# A nanobody interface with a DUF1857 protein

The target is a DUF1857 domain-containing protein from Betaproteobacteria. Its site combines a helix bearing both small and charged side chains with neighbouring strands and loops.

Target sequence: MKFEHLVEINDFLNPLVESLTRETLWKGLLRSVEDPREFLAALDEVKILDRRPHGMERELHYGHTVIRDHVRLVPLREIEIRTEPTPTIPAARRDLRIEEPAPGELFVRFTYEQFPQGHPPLTPEVAQALRNAWLQADRDLIAHIRLLATESPPH

Starting nanobody (VHH): QVQLQESGGGLVQAGGSLRLSCAASGQTFIIQLMGWFRQAPGKEREFVALIDLKTGDTYYADSVQGRFTISRDNAETTVYLQMNSLKPEDTAVYYCAAGLNYFVYNFERAPYWGQGTQVTVSS

The predicted pose of the binder on its target:
């Protein structure tokens, strides 16, 4: 299964939307990877197993389920997350790419891909429910980043 | 963790109605998707309906579209399945399931399942 969508970051025609810089957006996206519990209420624990300048390995604990993934960073441009399969969860890829077709016109392209080798396919209705849930979660992520950017530097 | 408890199963005549309930307890704030699967004797478990508790969006199998309605209690993590115009082929054990919205989870293999409630539709 593959799904992607685009979230508009700056809308100069909408005064209710505070503008972000690419740098501020990047800091928020990176924070969501390095400290994801702020953004994912279901997450019990995060362990950063191997941190490098342009990547990391993570262990994400959701109750009984432990997910291990590999993060690749292209500063100010892209975050790629490749999730290792388990017996019940297929291998997956999530990509967050900052797009700026014109100065200050910022978007994030979210791409989701599952590699269900050896796993049964989802029912179409369940797959649609997951895609819709991911879309809403990505919108909430951007809203949260925007909220943090409008506060005084917290620490 | 999360525990799920179904109720409302039973015997009903064809054309009749029945309402199933599924109450979640424990760390219910981690649940985003809740719904129903069913398994008839000698068949594989099949999807029936689900609701996204965050958005209110609902999803139905083609076989139940227009006859079944999934809903939720705003105050508690409880979902309902209103089953109308019941047919003998709706006879099955109905299972409540709950899952997280993290993209690596397959909801059909969700970590939280009820023990099931029998629905029997007689002619």
């Amino acid at each position: 299964m593959k799904f992607e969508h685009l979230v508009e970051i700056n809308d100069f025609l909408n005064p209710l939307v505070e503008s972000l810089t690419r740098e501020t957006l990047w800091k928020g996206l990176l924070r969501s990877v390095e400290d994801p519990r702020e953004f994912l209420a279901a997450l019990d624990e995060v362990k950063i197993l191997d941190r490098r300048p342009h990547g990391m390995e993570r262990e994400l604990h959701y109750g009984h389920t432990v997910i291990r993934d590999h993060v690749r960073l292209v500063p100010l441009r892209e975050i790629e997350i490749r999730t290792e399969p388990t017996p019940t969860i297929p291998a997956a890829r999530r990509d967050l790419r900052i797009e700026e077709p014109a100065p200050g016109e910022l978007f994030v392209r979210f791409t989701y891909e599952q590699f269900p080798q050896g796993h049964p396919p989802l029912t179409p209705e369940v797959a649609q429910a997951l895609r819709n849930a991911w879309l809403q979660a990505d919108r909430d992520l951007i809203a949260h980043i925007r909220l943090l950017a409008t506060e005084s530097p917290p620490h | 963790q999360v525990q799920l408890q179904e109720s409302g199963g039973g015997l009903v005549q064809a054309g009749g109605s029945l309402r199933l309930s599924c109450a979640a307890s424990g760390q219910t704030f981690i649940i985003q998707l809740m719904g129903w699967f069913r398994q008839a004797p000698g068949k594989e478990r099949e999807f029936v309906a689900l609701i996204d508790l965050k958005t209110g969006d609902t999803y139905y199998a083609d076989s139940v579209q227009g006859r079944f309605t999934i809903s939720r209690d705003n105050a508690e993590t409880t979902v309902y399945l209103q089953m109308n115009s019941l047919k003998p082929e709706d006879t099955a054990v109905y299972y409540c399931a709950a899952g997280l919205n993290y993209f690596v989870y397959n909801f059909e293999r969700a970590p939280y399942w009820g023990q099931g409630t029998q629905v029997t539709v007689s002619s």

Numbering is sequential along each chain, with no antibody scheme applied. At the start, the binder's CDR1 lies against target Ala41 and Ala42, CDR2 and the framework follow the helix from Glu125 to Asp140, and CDR3 reaches target Tyr62 and the loop around Thr123.

All structures and effects here come from computation, with no experimental measurement. Each step mutates the working design, meaning the best so far, and is compared with it. Mutations always refer to the binder.

## CDR contacts with the target's loops and helix

Step 1 is L100I, at a CDR3 leucine that rests on target Ala42 and Tyr62. The mutation is predicted to be harmless but brings no gain, so it is not kept. Ile100 holds Tyr62 and loses Ala42, suggesting that either isomer supplies enough hydrophobic surface.

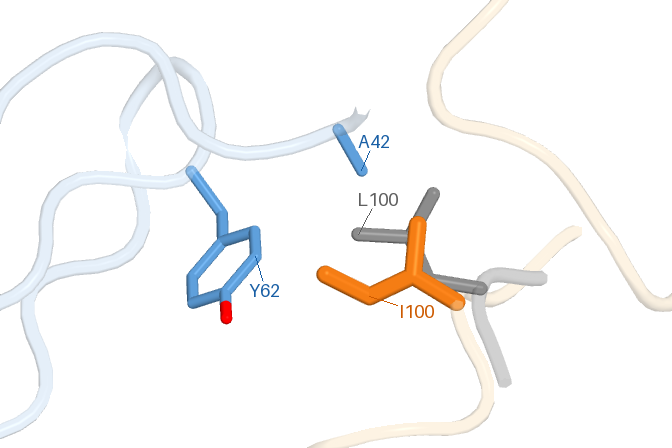
L100I beside target Ala42 and Tyr62, with the old side chain gray, the new one orange and target residues blue. These views use one predicted model apiece and draw its polar contacts as dashes; only those that persist from model to model count as bonds in the text.

Step 2, Q32Y, replaces a CDR1 glutamine that only grazes target Ala133. The predicted effect is negative. Tyr32 lies against target Ala133, Gln136 and Ala137 and hydrogen-bonds to Asp140, while binder Leu33 gains target Ala129 and binder Leu100 loses Ala42. These mostly added contacts do not explain the decline.

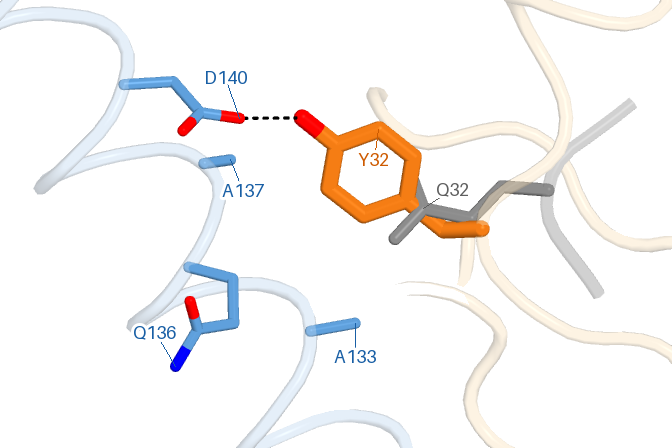
Q32Y with target Ala133, Gln136, Ala137 and Asp140.

Step 3 reverses a CDR3 charge with E108K. Glu108 sits against target Leu122, Thr123 and Val126 and hydrogen-bonds to both the backbone and side chain of Thr123. The mutation is predicted to weaken binding greatly. No reliable pose emerges; lysine cannot accept those hydrogen bonds, and its length or positive charge may suit this loop poorly.

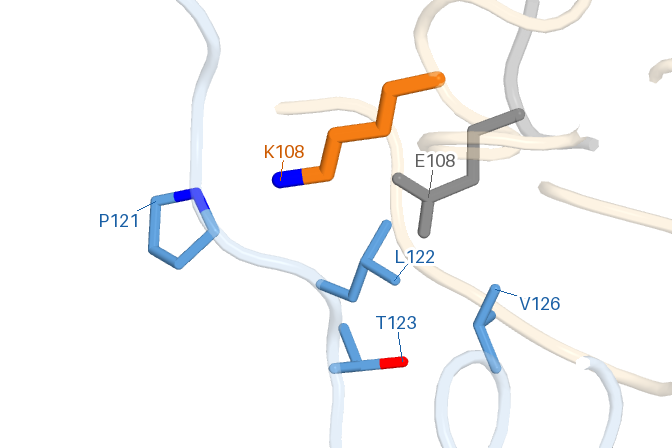
E108K with target Pro121, Leu122, Thr123 and Val126.

Step 4 combines D57Y/Y102F/F107H. Asp57 in CDR2 brushes target Asn132, while in CDR3 Tyr102 leans on target Tyr62 and Phe107 on target Val126. Together they are predicted to be harmful. In a shifted pose, Tyr57 and Phe102 keep the same partners, but His107 leaves Val126 and only skims target Thr83 and Ile89. Losing a hydrophobic contact on the helix is a plausible cause, though no mutation is isolated.

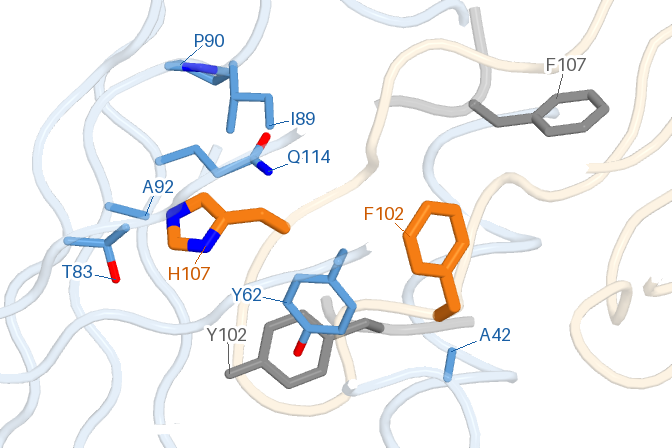
Y102F and F107H near target Tyr62, Thr83 and Ile89, with the old binder laid onto the new pose.

Step 5 tests Y59K in CDR2, where the tyrosine covers target Gln128 and Ala129 and hydrogen-bonds to Asn132. Binding is predicted to weaken. The nanobody docks differently, with Lys59 touching target Ala41 and Ala42, hydrogen-bonding to the Ala41 and Leu43 backbone and forming a salt bridge with Asp44. The tyrosine probably helps seat the binder on the helix.

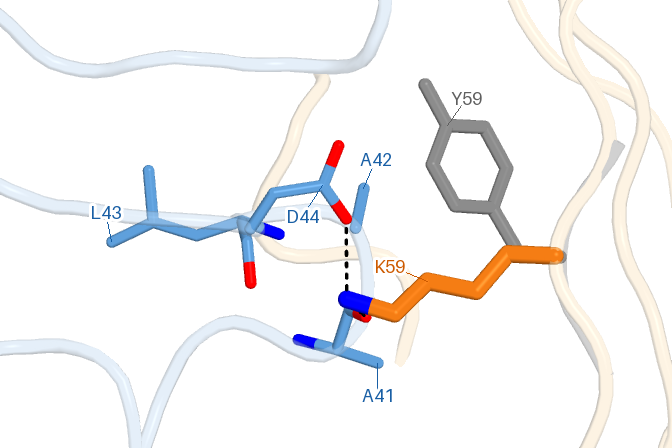
Y59K near target Ala41, Ala42, Leu43 and Asp44, with the old binder laid onto the new pose.

Step 6, E108D, shortens the acid that hydrogen-bonds to target Thr123. The predicted effect is neutral. Asp108 loses those bonds and only brushes target Leu122, so the bonds appear dispensable. The trouble with lysine more likely comes from its charge or length.

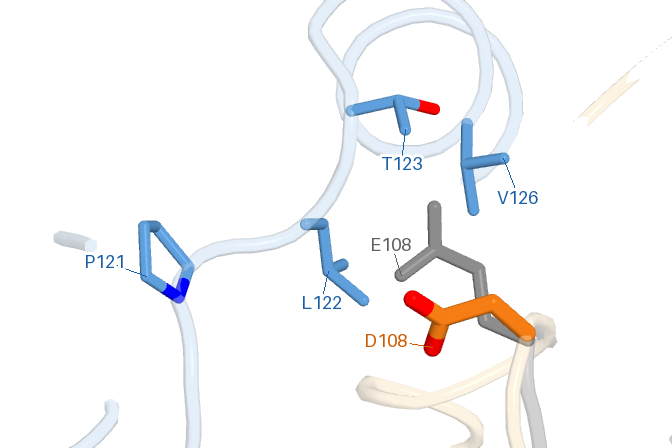
E108D with target Pro121, Leu122, Thr123 and Val126.

In step 7, T55N changes a CDR2 threonine in faint contact with target Gln136. Predicted binding is essentially unchanged. Asn55 has no lasting partner, as fits a peripheral position. The starting sequence remains the working design.

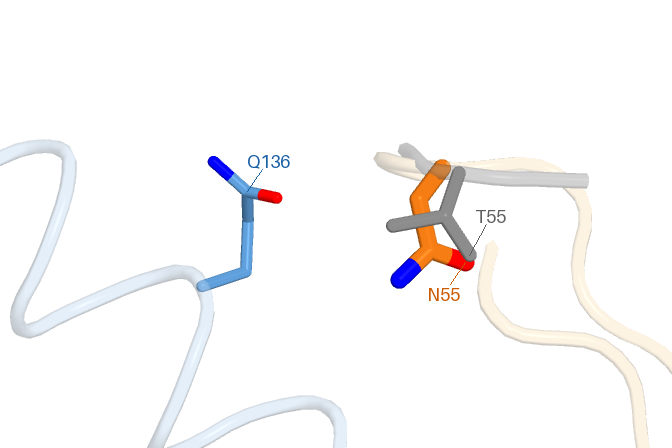
T55N beside target Gln136.

## CDR3 between the helix and the strands

Step 8 makes L100I/F103Y/P111A in CDR3. Leu100 touches target Ala42 and Tyr62, whereas Phe103 and Pro111 have no stable target contact. The set is predicted to strengthen binding and becomes the working design. Ile100 keeps both partners, Tyr103 reaches target Arg94, Ala111 stays off the interface, and binder Leu33 gains target Ala129. A hydroxyl-bearing ring may suit the polar surroundings of an arginine, but removing proline could also reshape the loop, so the credit stays with the set.

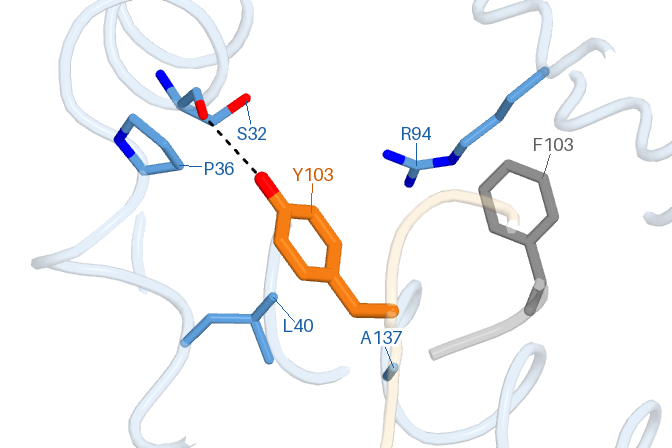
F103Y near target Leu40, Arg94 and Ala137, with the old binder laid onto the new pose.

Step 9 is Y102R/Y103K/V104I. Tyr102 rests on target Tyr62 and uses its backbone to hydrogen-bond to Trp134, Tyr103 meets target Arg94, and Val104 has no regular partner. The predicted effect is strongly negative. The variant cannot be placed with confidence. Exchanging two rings for positive charges near Arg94 may both remove packing and add repulsion.

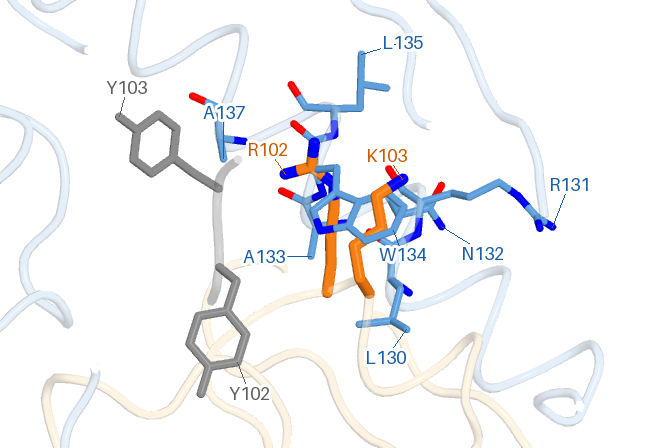
Y103K and Y102R near target Ala133, Trp134 and Ala137, with the variant laid onto the earlier design's pose.

Step 10, N101V, alters an asparagine that lightly touches target Ala133 and Ala137. It is predicted to be helpful and is carried forward. Val101 settles against Ala133, and binder Tyr103 picks up target Ala92. Alanine side chains offer an amide no hydrogen bonds, so a nonpolar residue is probably the better match.

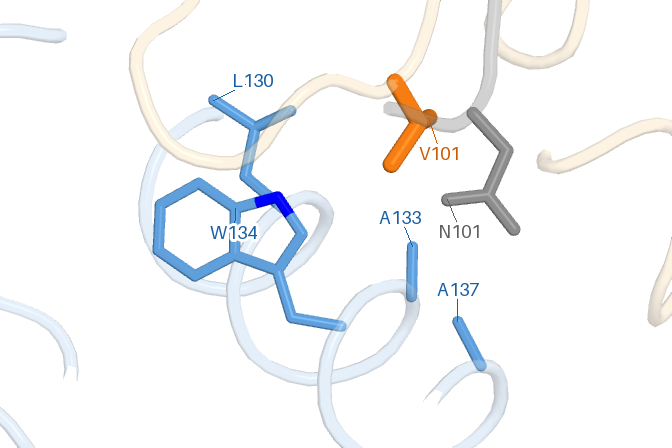
N101V with target Leu130, Ala133, Trp134 and Ala137.

Step 11 removes a hydroxyl with Y105F, at a residue loosely adjoining target Gln114, Leu122 and Leu130. Predicted binding stays about level, and the mutation is not adopted. Phe105 now lies against target Tyr62, Thr65, Ile67 and Ile89. The contacts do not show why this fuller packing brings no gain.

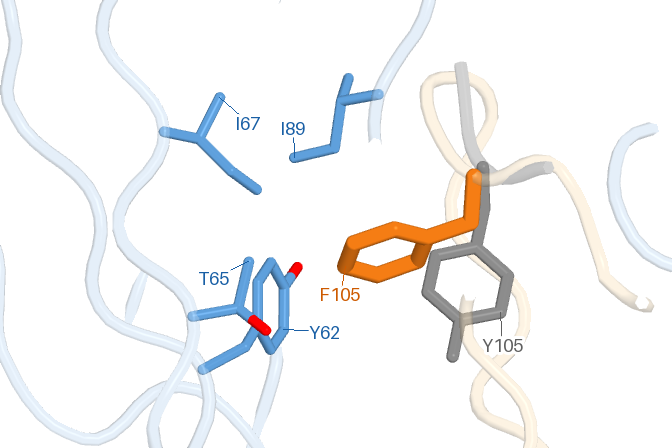
Y105F with target Tyr62, Thr65, Ile67 and Ile89.

## Contacts across the CDRs

Step 12 spans all three CDRs with I30W/L50W/E108N. Ile30 contacts target Ala42, Leu50 contacts target Val126, and Glu108 hydrogen-bonds to target Thr123. The combination is predicted to be very harmful. No dependable pose is found. Two tryptophans may be too bulky where aliphatic residues fit, although the lost charge could also matter.

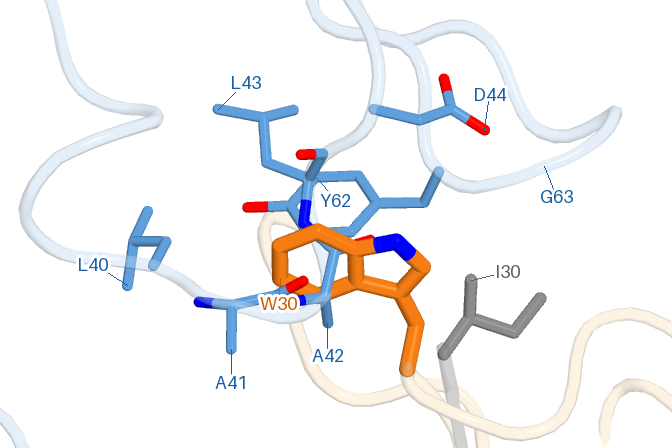
I30W near target Ala41, Ala42 and Tyr62, with the variant laid onto the earlier design's pose.

Step 13 brings L50N/Y102I/N106G. Leu50 sits on target Val126. Tyr102 now lies against target Leu60, Tyr62 and Ile67, hydrogen-bonding to Asp69 and, through its backbone, to Trp134. Asn106 skims the target loops around Thr88 and Pro120. Binding is predicted to weaken sharply. The complex has no trustworthy pose; reduced packing and a more flexible CDR3 are possible causes that cannot be separated.

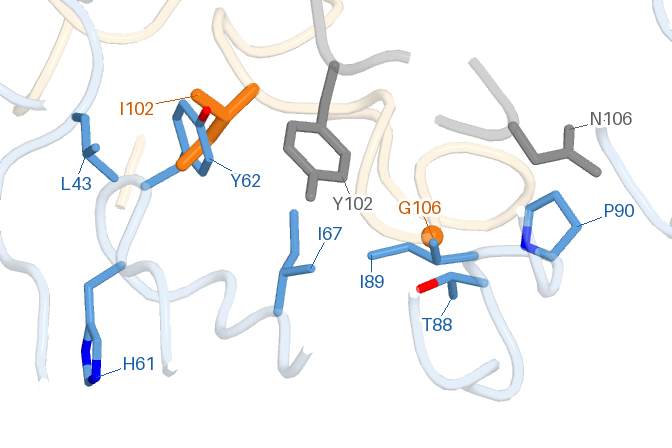
Y102I and N106G near target Tyr62, Ile67 and Thr88, with the variant laid onto the earlier design's pose.

Step 14 is Q32Y/Y105F/A110T. All three old residues make only glancing contact: Gln32 with target Ala133, Tyr105 with target Gln114, Leu122 and Leu130, and Ala110 with target Thr88. The predicted effect is positive, and all three mutations enter the working design.

The pose shifts. Phe105 nestles among target Met1, Phe3, Ala92, Glu113, Gln114, Leu122 and Trp134, Tyr32 rests on target Ala133, and Thr110 grazes target Thr65. Binder Val101 moves from target Ala133 to Tyr62, while binder Tyr102 leaves Tyr62 and gains Ala137. Burial of Phe105 may contribute, yet on earlier backgrounds Y105F alone is predicted to be neutral and Q32Y harmful. The gain may therefore depend on the combination.

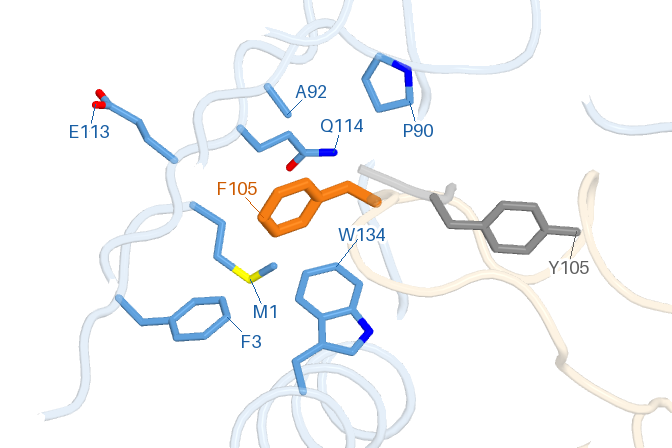
Y105F among target Met1, Phe3, Ala92, Glu113, Gln114 and Trp134.

Step 15 tests Y103V. In the working design, Tyr103 fits against target Leu40, Arg94, Tyr112 and Trp134 and hydrogen-bonds to Arg94 and Asp138. This single mutation is predicted to weaken binding greatly. Val103 touches only target Tyr62, and binder Phe47 and Val104 lose target Thr123 and Ile67, respectively. Valine is probably too short for the pocket and has no hydroxyl for its polar groups; contacts gained elsewhere do not compensate.

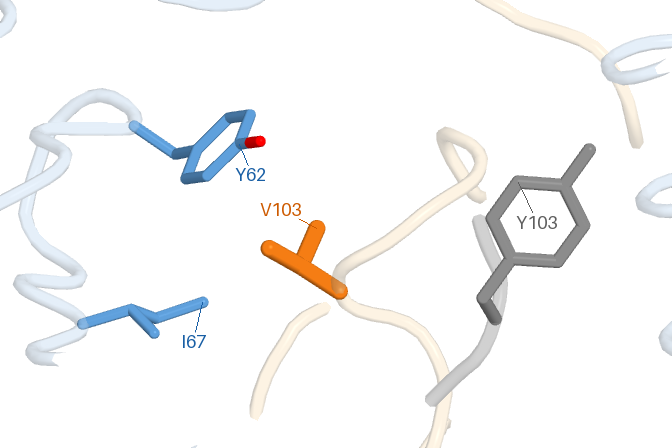
Y103V near target Tyr62 and Ile67, with the old binder laid onto the new pose.

Step 16 makes V101I/Y102L/Y103W. Val101 contacts target Tyr62 and Thr65, Tyr102 contacts target Leu40, Trp134 and Ala137, and Tyr103 fills the pocket at target Arg94. The set is predicted to be harmful. Trp103 keeps the pocket's packing but lacks the hydrogen bonds to Arg94 and Asp138. Ile101 turns toward the target helix and Leu102 toward target Tyr62 and Ile67. The missing bonds may explain the decline, though this rearrangement could too.

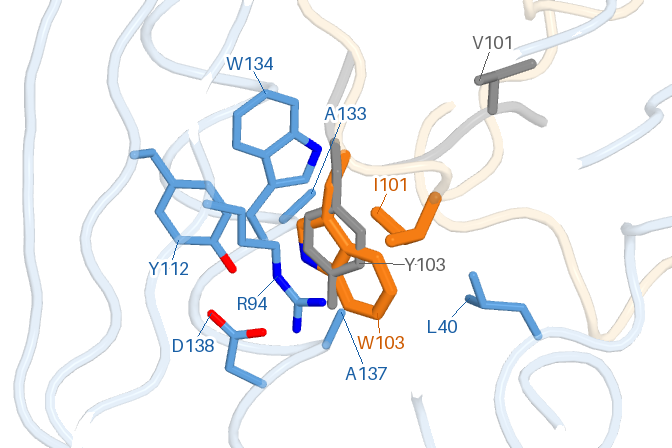
Y103W and V101I with target Leu40, Arg94, Tyr112, Ala133, Trp134 and Asp138.

Step 17 is F29Y/L50R/R109K, at residues that lie against target Ala41, Val126 and Thr88, respectively. The predicted effect is large and negative. No convincing pose results. Arginine beside hydrophobic Val126 is a reasonable suspect, but Leu50 is never mutated alone.

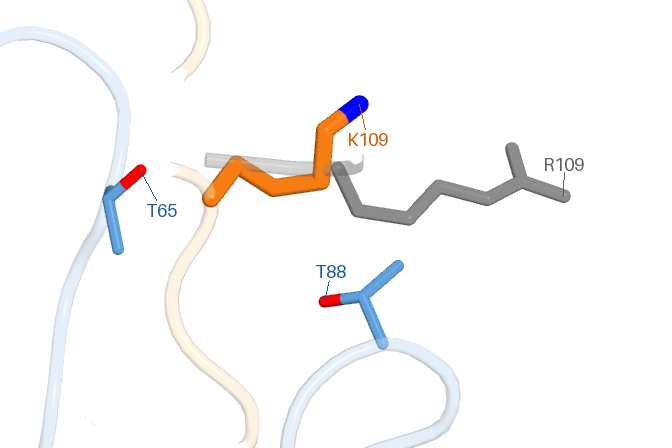
R109K near target Thr65 and Thr88, with the variant laid onto the earlier design's pose.

## The whole interface

The best design is the one from step 14, carrying Q32Y/L100I/N101V/F103Y/Y105F/A110T/P111A. It is predicted to bind far better than the start, and its interface is modelled with confidence.

Final sequence: QVQLQESGGGLVQAGGSLRLSCAASGQTFIIYLMGWFRQAPGKEREFVALIDLKTGDTYYADSVQGRFTISRDNAETTVYLQMNSLKPEDTAVYYCAAGIVYYVFNFERTAYWGQGTQVTVSS

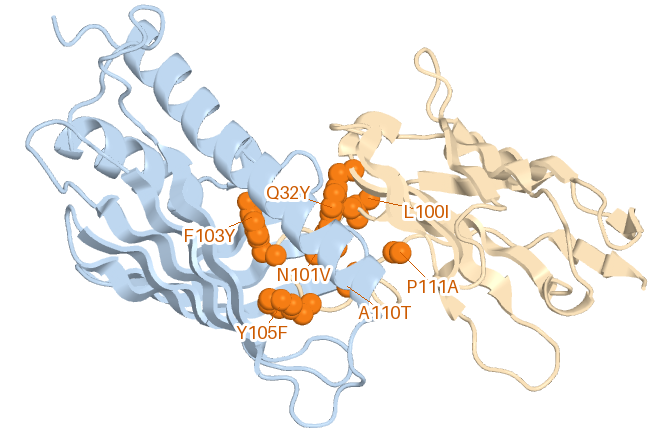
The final complex, with the target pale blue, the binder pale orange and side chains that differ from the start as orange spheres.

The predictions favor a hydrophobic, aromatic CDR3 between the target's helix and strands. The clearest preference is tyrosine at binder position 103, whose ring meets target Leu40, Tyr112 and Trp134 while the residue hydrogen-bonds to Arg94 and Asp138. Around it they favor leucine or isoleucine at 100, valine over asparagine at 101, and retaining Tyr102. Phe105 occupies a neighbouring pocket, but a predicted gain appears only together with Tyr32 and Thr110.

Along the target helix, the models favor keeping binder Tyr59 against Gln128, Ala129 and Asn132. Binder Phe47, Leu50 and Phe107 cover target Val126, binder Lys54 pairs with target Asp140, and binder Phe29 and Ile30 cover the target's Ala41 loop, though none of these six is tested alone. Position 108 accepts either acid in the starting design.

The predictions argue against lysine at 59 or 108 and valine at 103. With less certainty, since these changes come in groups, they also disfavor positive charges at 102 and 103, bulky or polar replacements at 50, and histidine at 107. Extra contacts alone do not ensure better predicted binding, so each side chain needs judging in the context of its loop and pose.